# Nanobody swaps against an Imm33-like domain protein

The target is an Imm33-like domain-containing protein from Hymenobacter.

Target sequence: MAGFESFVEAQQQVCAAFDVEWKPFGFDAIVGVSRNLGQVPPTHGLRLVSEQDGVEWFLWSGEYTDADDFFEPVHASHLIERAPKVIRYLALSSGFRFLIDDAGYEDVWFDEALLLP

Starting nanobody, numbered sequentially along the chain: QVQLVESGGGLVQAGGSLRLSCAASGRTFSSYNMGWFRQAPGKERDIVAAISSSGGTTYYADSVKGRFTISRDNAKNTVYLQMNSLKPEDTAVYYCNAYNPIARVAGGKDSWGQGTQVTVSS

A model of the two together, with the target as the first chain:
């Protein structure tokens, strides 16, 4: 459990910064990740609405492609090693997006297009 | 890319019904949100209805709510538009649309069918 509490604190800080009610996003949750996540900048994330306890967060590094297998499902705990800097955003609500790089660039915004079918 | 082919259009009297079908091929259908759009002569293409990839969430334009029903059958890679109580103002070319919500915001393109004509006579 070492480090788990520091991730929760970081999630709470991000939620407060964007006026979002913090709700736990635990490490057992499934997220969709590109195979190269964390290997090349920039890193992107977005949260869709889940209809059936499904994957909501989709995370990728570098260029997006629409290949059927672009995202693989993993437990969020895998992010501790693969892309720890994204974990702080995962408690943001559906509709949020982020873009980060290795040089400290950070952009976080709400995109209501993600909430429509 | 997914390829989309609409069918089921035609001429119908006001008050009648039609069922449009859109068959998808080439890609995994169950990963796409699907929509129906229509375009009357001299007008822009407008959304009619949309359905999420699982079928659990739907959207309808106010002008068709209560009269049209969108549905999908992921086993058959097909989306449907049941159109009841048709009016002359429903006359348009109807287009099937498929999109991935991630691709749409990440710079990808929607997929479109070629359209099927619906003509409602008074």
């Amino acid at each position: 459990m070492a480090g788990f509490e520091s991730f929760v604190e970081a999630q709470q800080q991000v939620c407060a910064a964007f006026d979002v009610e913090w709700k736990p996003f635990g490490f057992d949750a499934i997220v969709g990740v590109s195979r190269n996540l964390g290997q090349v900048p920039p890193t992107h994330g977005l949260r869709l609405v889940s209809e059936q306890d499904g994957v909501e967060w989709f995370l990728w590094s570098g260029e997006y492609t629409d290949a059927d297998d672009f995202f693989e499902p993993v437990h969020a705990s895998h992010l501790i090693e693969r892309a720890p800097k994204v974990i702080r955003y995962l408690a943001l609500s559906s509709g949020f997006r982020f873009l980060i790089d290795d040089a400290g660039y950070e952009d976080v915004w709400f995109d209501e297009a993600l909430l429509l079918p | 890319q997914v390829q989309l082919v609409e069918s089921g259009g035609g001429l119908v009297q006001a008050g009648g019904s039609l069922r449009l079908s859109c068959a998808a091929s080439g890609r995994t259908f169950s990963s796409y949100n699907m929509g129906w759009f229509r375009q009357a002569p001299g007008k822009e293409r407008d959304i009619v209805a949309a359905i999420s990839s699982s079928g659990g969430t739907t959207y309808y334009a106010d002008s068709v709510k209560g009269r049209f029903t969108i549905s999908r059958d992921n086993a058959k890679n097909t989306v449907y538009l049941q159109m009841n109580s048709l009016k002359p103002e429903d006359t348009a070319v109807y287009y099937c649309n498929a999109y991935n919500p991630i691709a749409r915001v990440a710079g990808g393109k929607d997929s479109w069918g070629q359209g099927t004509q619906v003509t409602v006579s008074s």

All structures and effects on binding described here were computational predictions, not measurements.

## Trial 1: A50F

The CDR2 swap A50F was predicted to diminish binding relative to the starting design, the initial template. Both side chains rested against the target's terminal P117, so the ring found no new partner, although binder Y99 gained a hydrogen bond to the backbone of target L116. Phenylalanine may have been too bulky here.

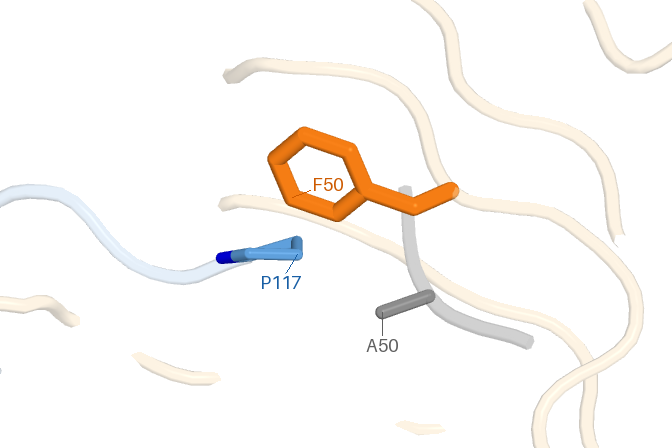
A50F beside target P117, with the old side chain in gray, the new one in orange and target residues in blue. The close-ups each come from a single predicted structure, whose polar contacts are dashed; some don't hold up in repeat predictions, and the text doesn't count them.

## Trial 2: I102N

With I102N in CDR3, predicted affinity fell sharply. Isoleucine had nestled among target L46, L48, F58, W60, Y64 and F71, whereas the asparagine variant could not be placed reliably on the target. Burying an amide among nonpolar side chains is costly, which suggested that this pocket was a hydrophobic anchor.

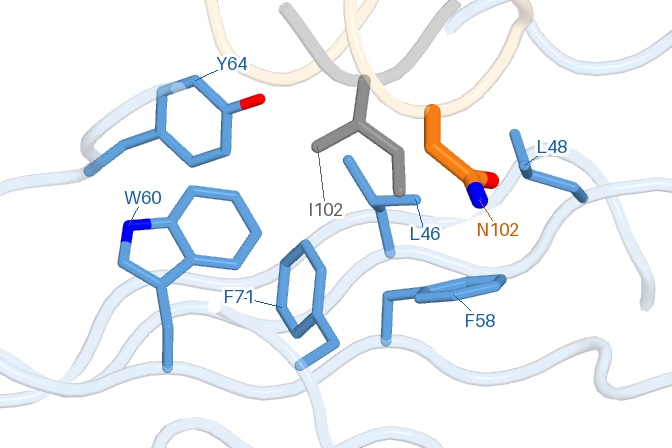
I102N with target L46, L48, F58, W60, Y64 and F71.

## Trial 3: T28R, S52K and S54Q

Together, T28R in CDR1 and S52K and S54Q in CDR2 lowered predicted affinity. Binder R28 formed a salt bridge with target D68, which threonine had only grazed. K52 replaced a hydrogen bond to target E51 with a salt bridge, while Q54 lost serine's hydrogen bond to that residue. The added charge pairs were not enough, perhaps because exposed salt bridges compete with water, but no single swap could be blamed.

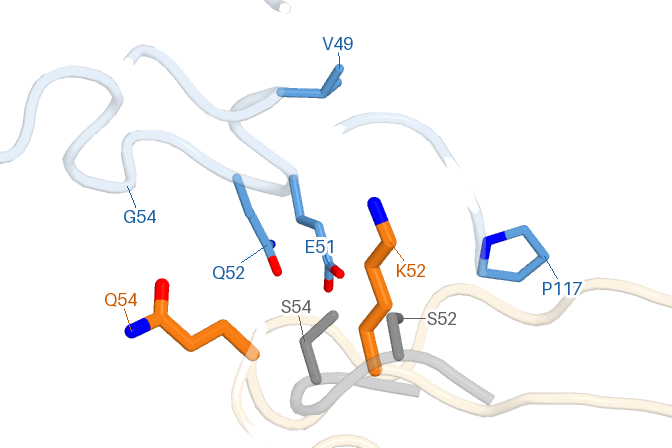
S52K and S54Q near target V49, E51, Q52 and G54.

## Trial 4: S54T, Y99F and I102L

The modelled interface deteriorated with S54T, Y99F and I102L combined. Binder T54 kept the hydrogen bond to target E51. F99 still lay against target P117 but, lacking a hydroxyl, lost the bond to its backbone. L102 stayed in the pocket without reaching target W60. Either loss could have mattered.

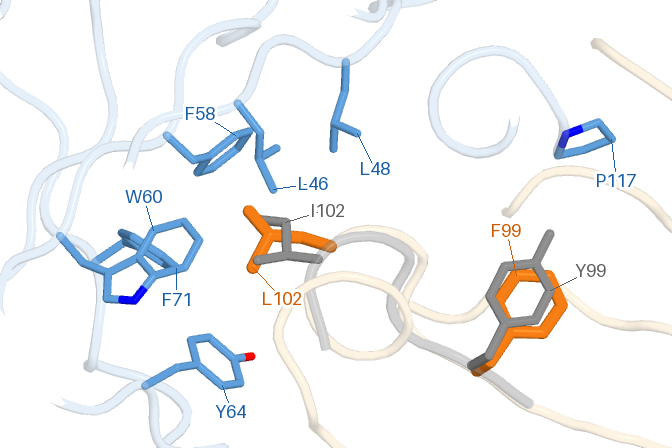
I102L and Y99F with the target pocket around F58 and W60, and with P117.

## Trial 5: P101V

P101V in CDR3 left predicted affinity essentially unchanged, and proline was retained. Valine preserved the contact with target L48 and added L114, while binder V105 lost its backbone hydrogen bond to target R97. Gain and loss may have cancelled.

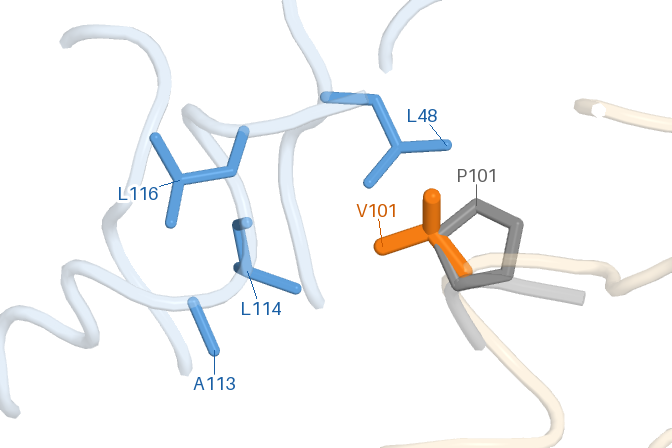
P101V near target L48, A113, L114 and L116.

## Trial 6: S54G

Predicted binding held steady with S54G, and the template stayed as it was. Glycine bonded to target E51 through its backbone in place of serine's side chain, while binder T57 lost its own bond to E51. The serine hydroxyl appeared dispensable.

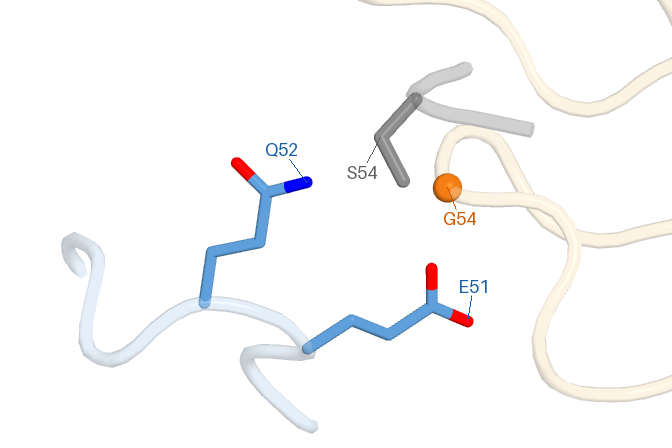
S54G beside target E51 and Q52.

## Trial 7: A103H

Predicted affinity was lower with A103H in CDR3. Alanine had simply touched target Y64; histidine kept that contact, added a hydrogen bond to it and reached target D66. These gains did not explain the decline, though removing water from a larger polar group may have cost more than it returned.

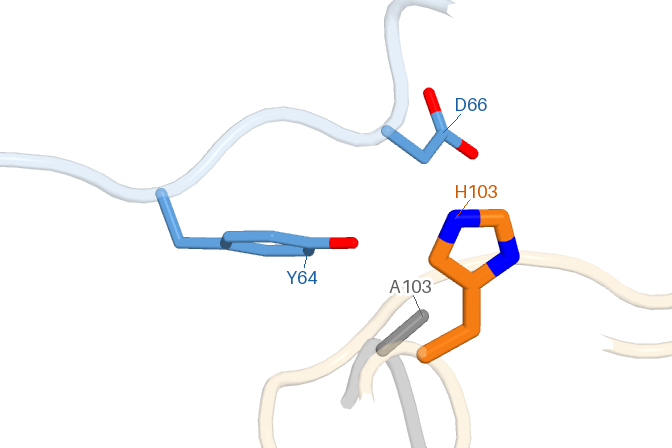
A103H beside target Y64 and D66.

## Trial 8: V105Y

The CDR3 swap V105Y made little difference to predicted binding and was not kept. Tyrosine retained the backbone bond to target R97 and the contact with L114, but traded packing against R97 for A113. Meanwhile binder I102 lost touch with target L46, L48 and Y64, so any benefit from the ring may have been offset in the pocket.

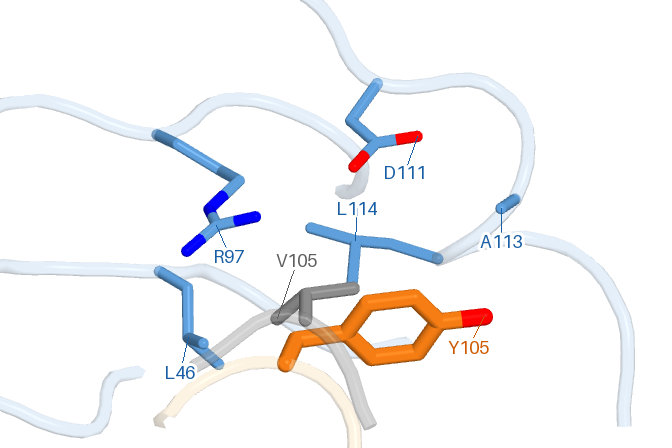
V105Y near target R97, A113 and L114.

## Trial 9: I102L

On its own, I102L was predicted to diminish binding. Leucine still met target L46, F58, Y64 and F71, but missed L48 and W60. Since the two isomers are similarly hydrophobic, the pocket apparently preferred isoleucine's shape. This swap could therefore have contributed to the decline in trial 4.

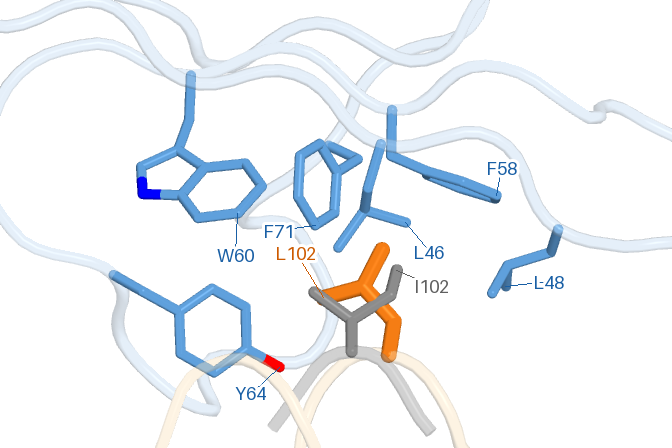
I102L among target L46, L48, F58, W60, Y64 and F71.

## Trial 10: A106L

A106L in CDR3 was predicted to boost binding and became the template. Like alanine, leucine lay against target W60 and Y64, probably covering more of their aromatic surface. Nearby, binder V105 reached target A113, I47 met target P117, and R104 took over from Y99 in bonding to the P117 backbone.

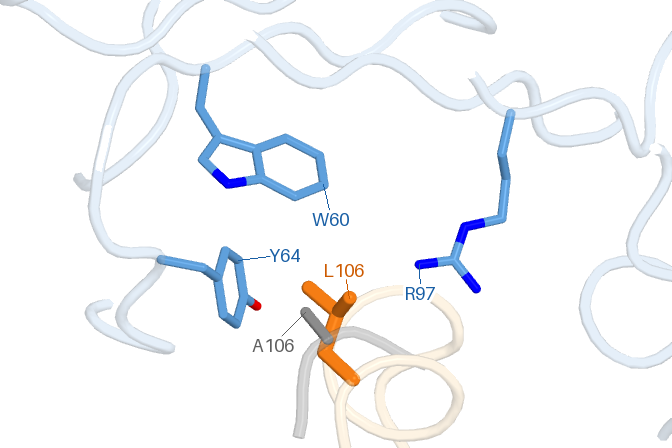
A106L with target W60, Y64 and R97.

## Trial 11: N100L

Predicted affinity dropped steeply when N100L was made in CDR3 of the new template. Asparagine had only brushed target Y64, and leucine scarcely met D68. Contacts shifted elsewhere: binder R27 and T28 lost hydrogen bonds to target D66 and D68, while binder Q1 and K109 picked up backbone bonds to that acidic loop. N100 may have mattered indirectly, by holding CDR3 in shape.

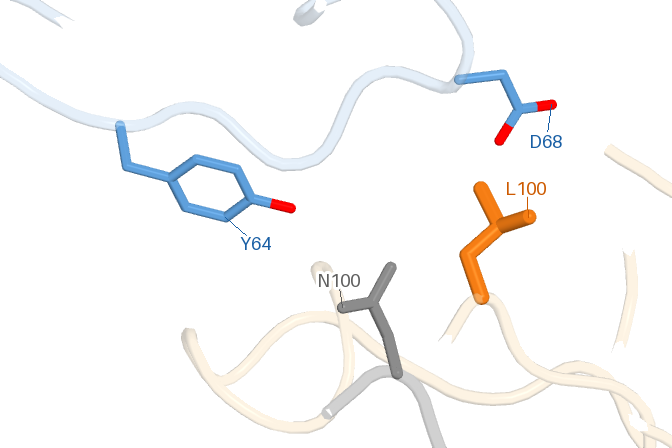
N100L near target Y64 and D68.

## Trial 12: S54A, Y59N and I102P

Combining S54A, Y59N and I102P made the modelled interface deteriorate severely. Binder S54 had bonded to target E51, Y59 had rested on P117, and I102 had filled the pocket; afterwards, no dependable binding arrangement emerged. Proline, shorter and restrictive to the backbone, was a plausible culprit given the sensitivity of position 102, but its effect was not isolated.

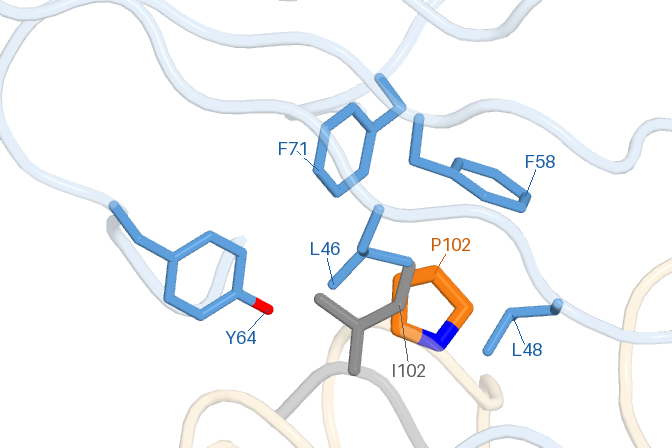
I102P with target L46, L48, F58, Y64 and F71.

## Trial 13: L106I

L106I lowered predicted affinity. Isoleucine touched the same target residues, W60 and Y64, while the bond to the target's P117 backbone passed from binder R104 back to Y99. The contacts offered no clear cause, though branching close to the backbone may have fitted poorly here.

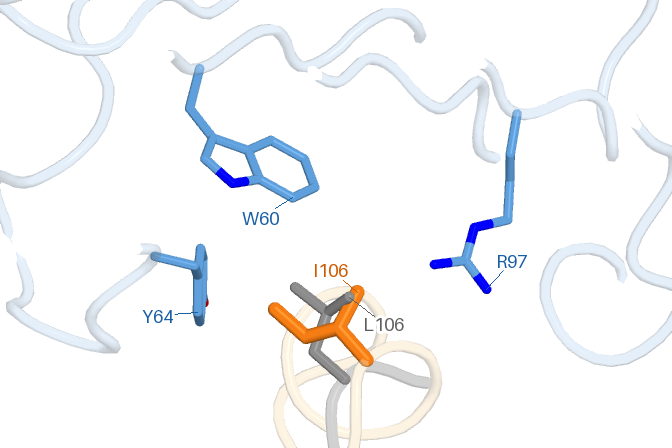
L106I with target W60, Y64 and R97.

## Trial 14: S53Y, S54Y and L106E

The modelled interface improved with S53Y, S54Y and L106E, and all three entered the template. Binder S53 had lacked a stable partner, but Y53 lay against target L48 and hydrogen-bonded to the V49 backbone. Y54 exchanged serine's hydrogen bond for packing against target V49 and E51.

Binder E106 kept leucine's contacts with target W60 and Y64 and added a salt bridge to R97. Glutamate can do both because its charge sits beyond a short nonpolar stem. Binder I102 also regained contact with W60. How the benefit divided among the swaps remained unknown.

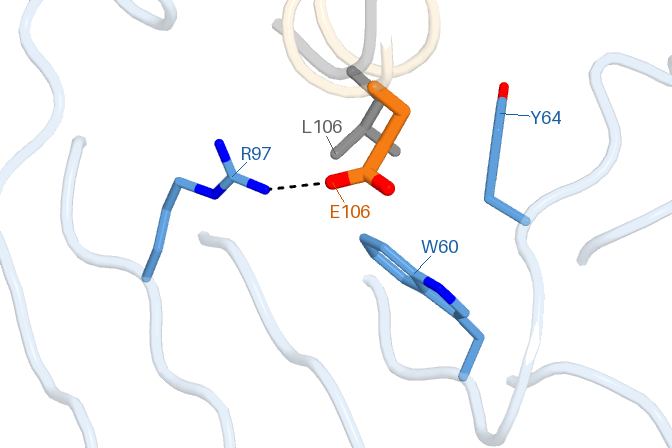
L106E with target W60, Y64 and R97.

## Trial 15: E106W

With E106W, predicted affinity was far lower. Tryptophan still touched target W60 and Y64 and reached H44, but the salt bridge to R97 disappeared. Binder I102 also lost target W60, and V105 lost L114. Because uncharged leucine had been tolerated, crowding by the large ring probably compounded the loss of charge.

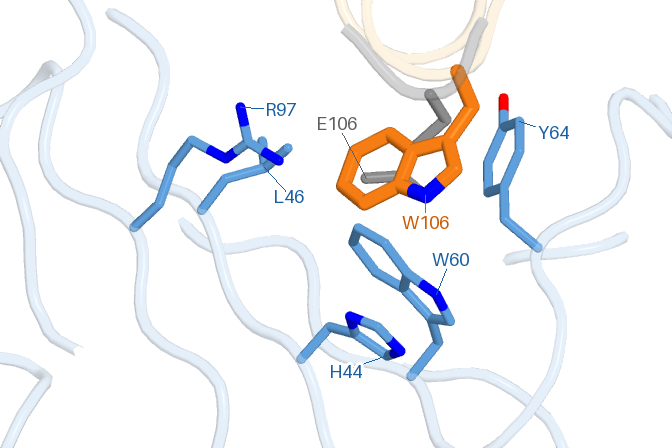
E106W among target H44, L46, W60, Y64 and R97.

## Trial 16: A50V

Predicted affinity rose with A50V, which was carried forward. Alanine had touched target P117, whereas valine settled against L116. A modest increase in nonpolar bulk seemed to suit this site better than phenylalanine had, although that swap was made on an earlier template.

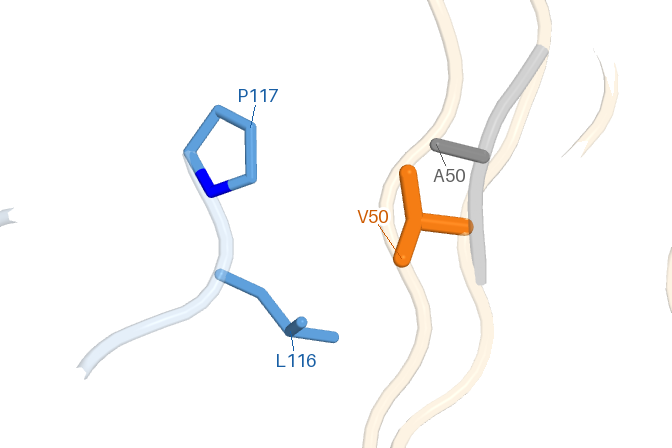
A50V beside target L116 and P117.

## What the target wants from a binder

The best design carried A50V, S53Y, S54Y and A106E. Its interface was modelled with confidence, and its predicted affinity was far higher than the starting nanobody's.

Final sequence: QVQLVESGGGLVQAGGSLRLSCAASGRTFSSYNMGWFRQAPGKERDIVAVISYYGGTTYYADSVKGRFTISRDNAKNTVYLQMNSLKPEDTAVYYCNAYNPIARVEGGKDSWGQGTQVTVSS

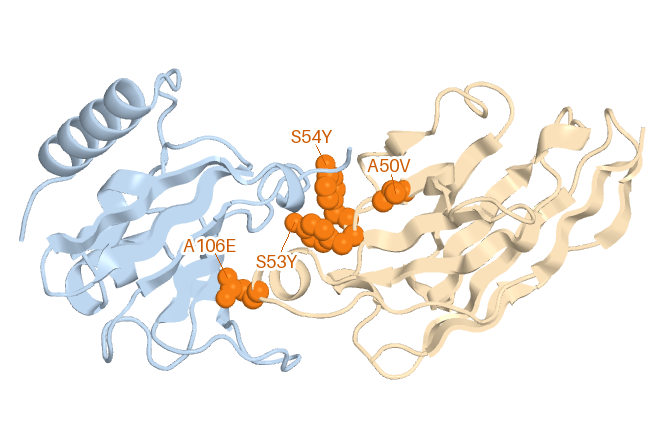
The final complex, with the target in pale blue, the binder in pale orange and side chains that differ from the start as orange spheres.

Above all, the predictions favored isoleucine at binder position 102, filling the pocket of target L46, L48, F58, W60, Y64 and F71. At 106 they favored a medium-sized side chain, unbranched near the backbone, lying against target W60 and Y64, with glutamate also able to pair with R97. Binder P101 and V105 added nonpolar contacts but tolerated the replacements tried.

In CDR2, the predictions favored compact valine at 50 against target L116. Tyrosines at 53 and 54 covered the target's L48 to E51 loop, though they were tested only alongside E106. Binder Y59 rested on target P117, while R27 and T28 engaged the acidic D66 and D68.

The predictions argued against a polar or differently branched residue at 102, large rings at 50 and 106, histidine at 103, and leucine in place of N100. Extra contacts alone were no guarantee of a better modelled interface.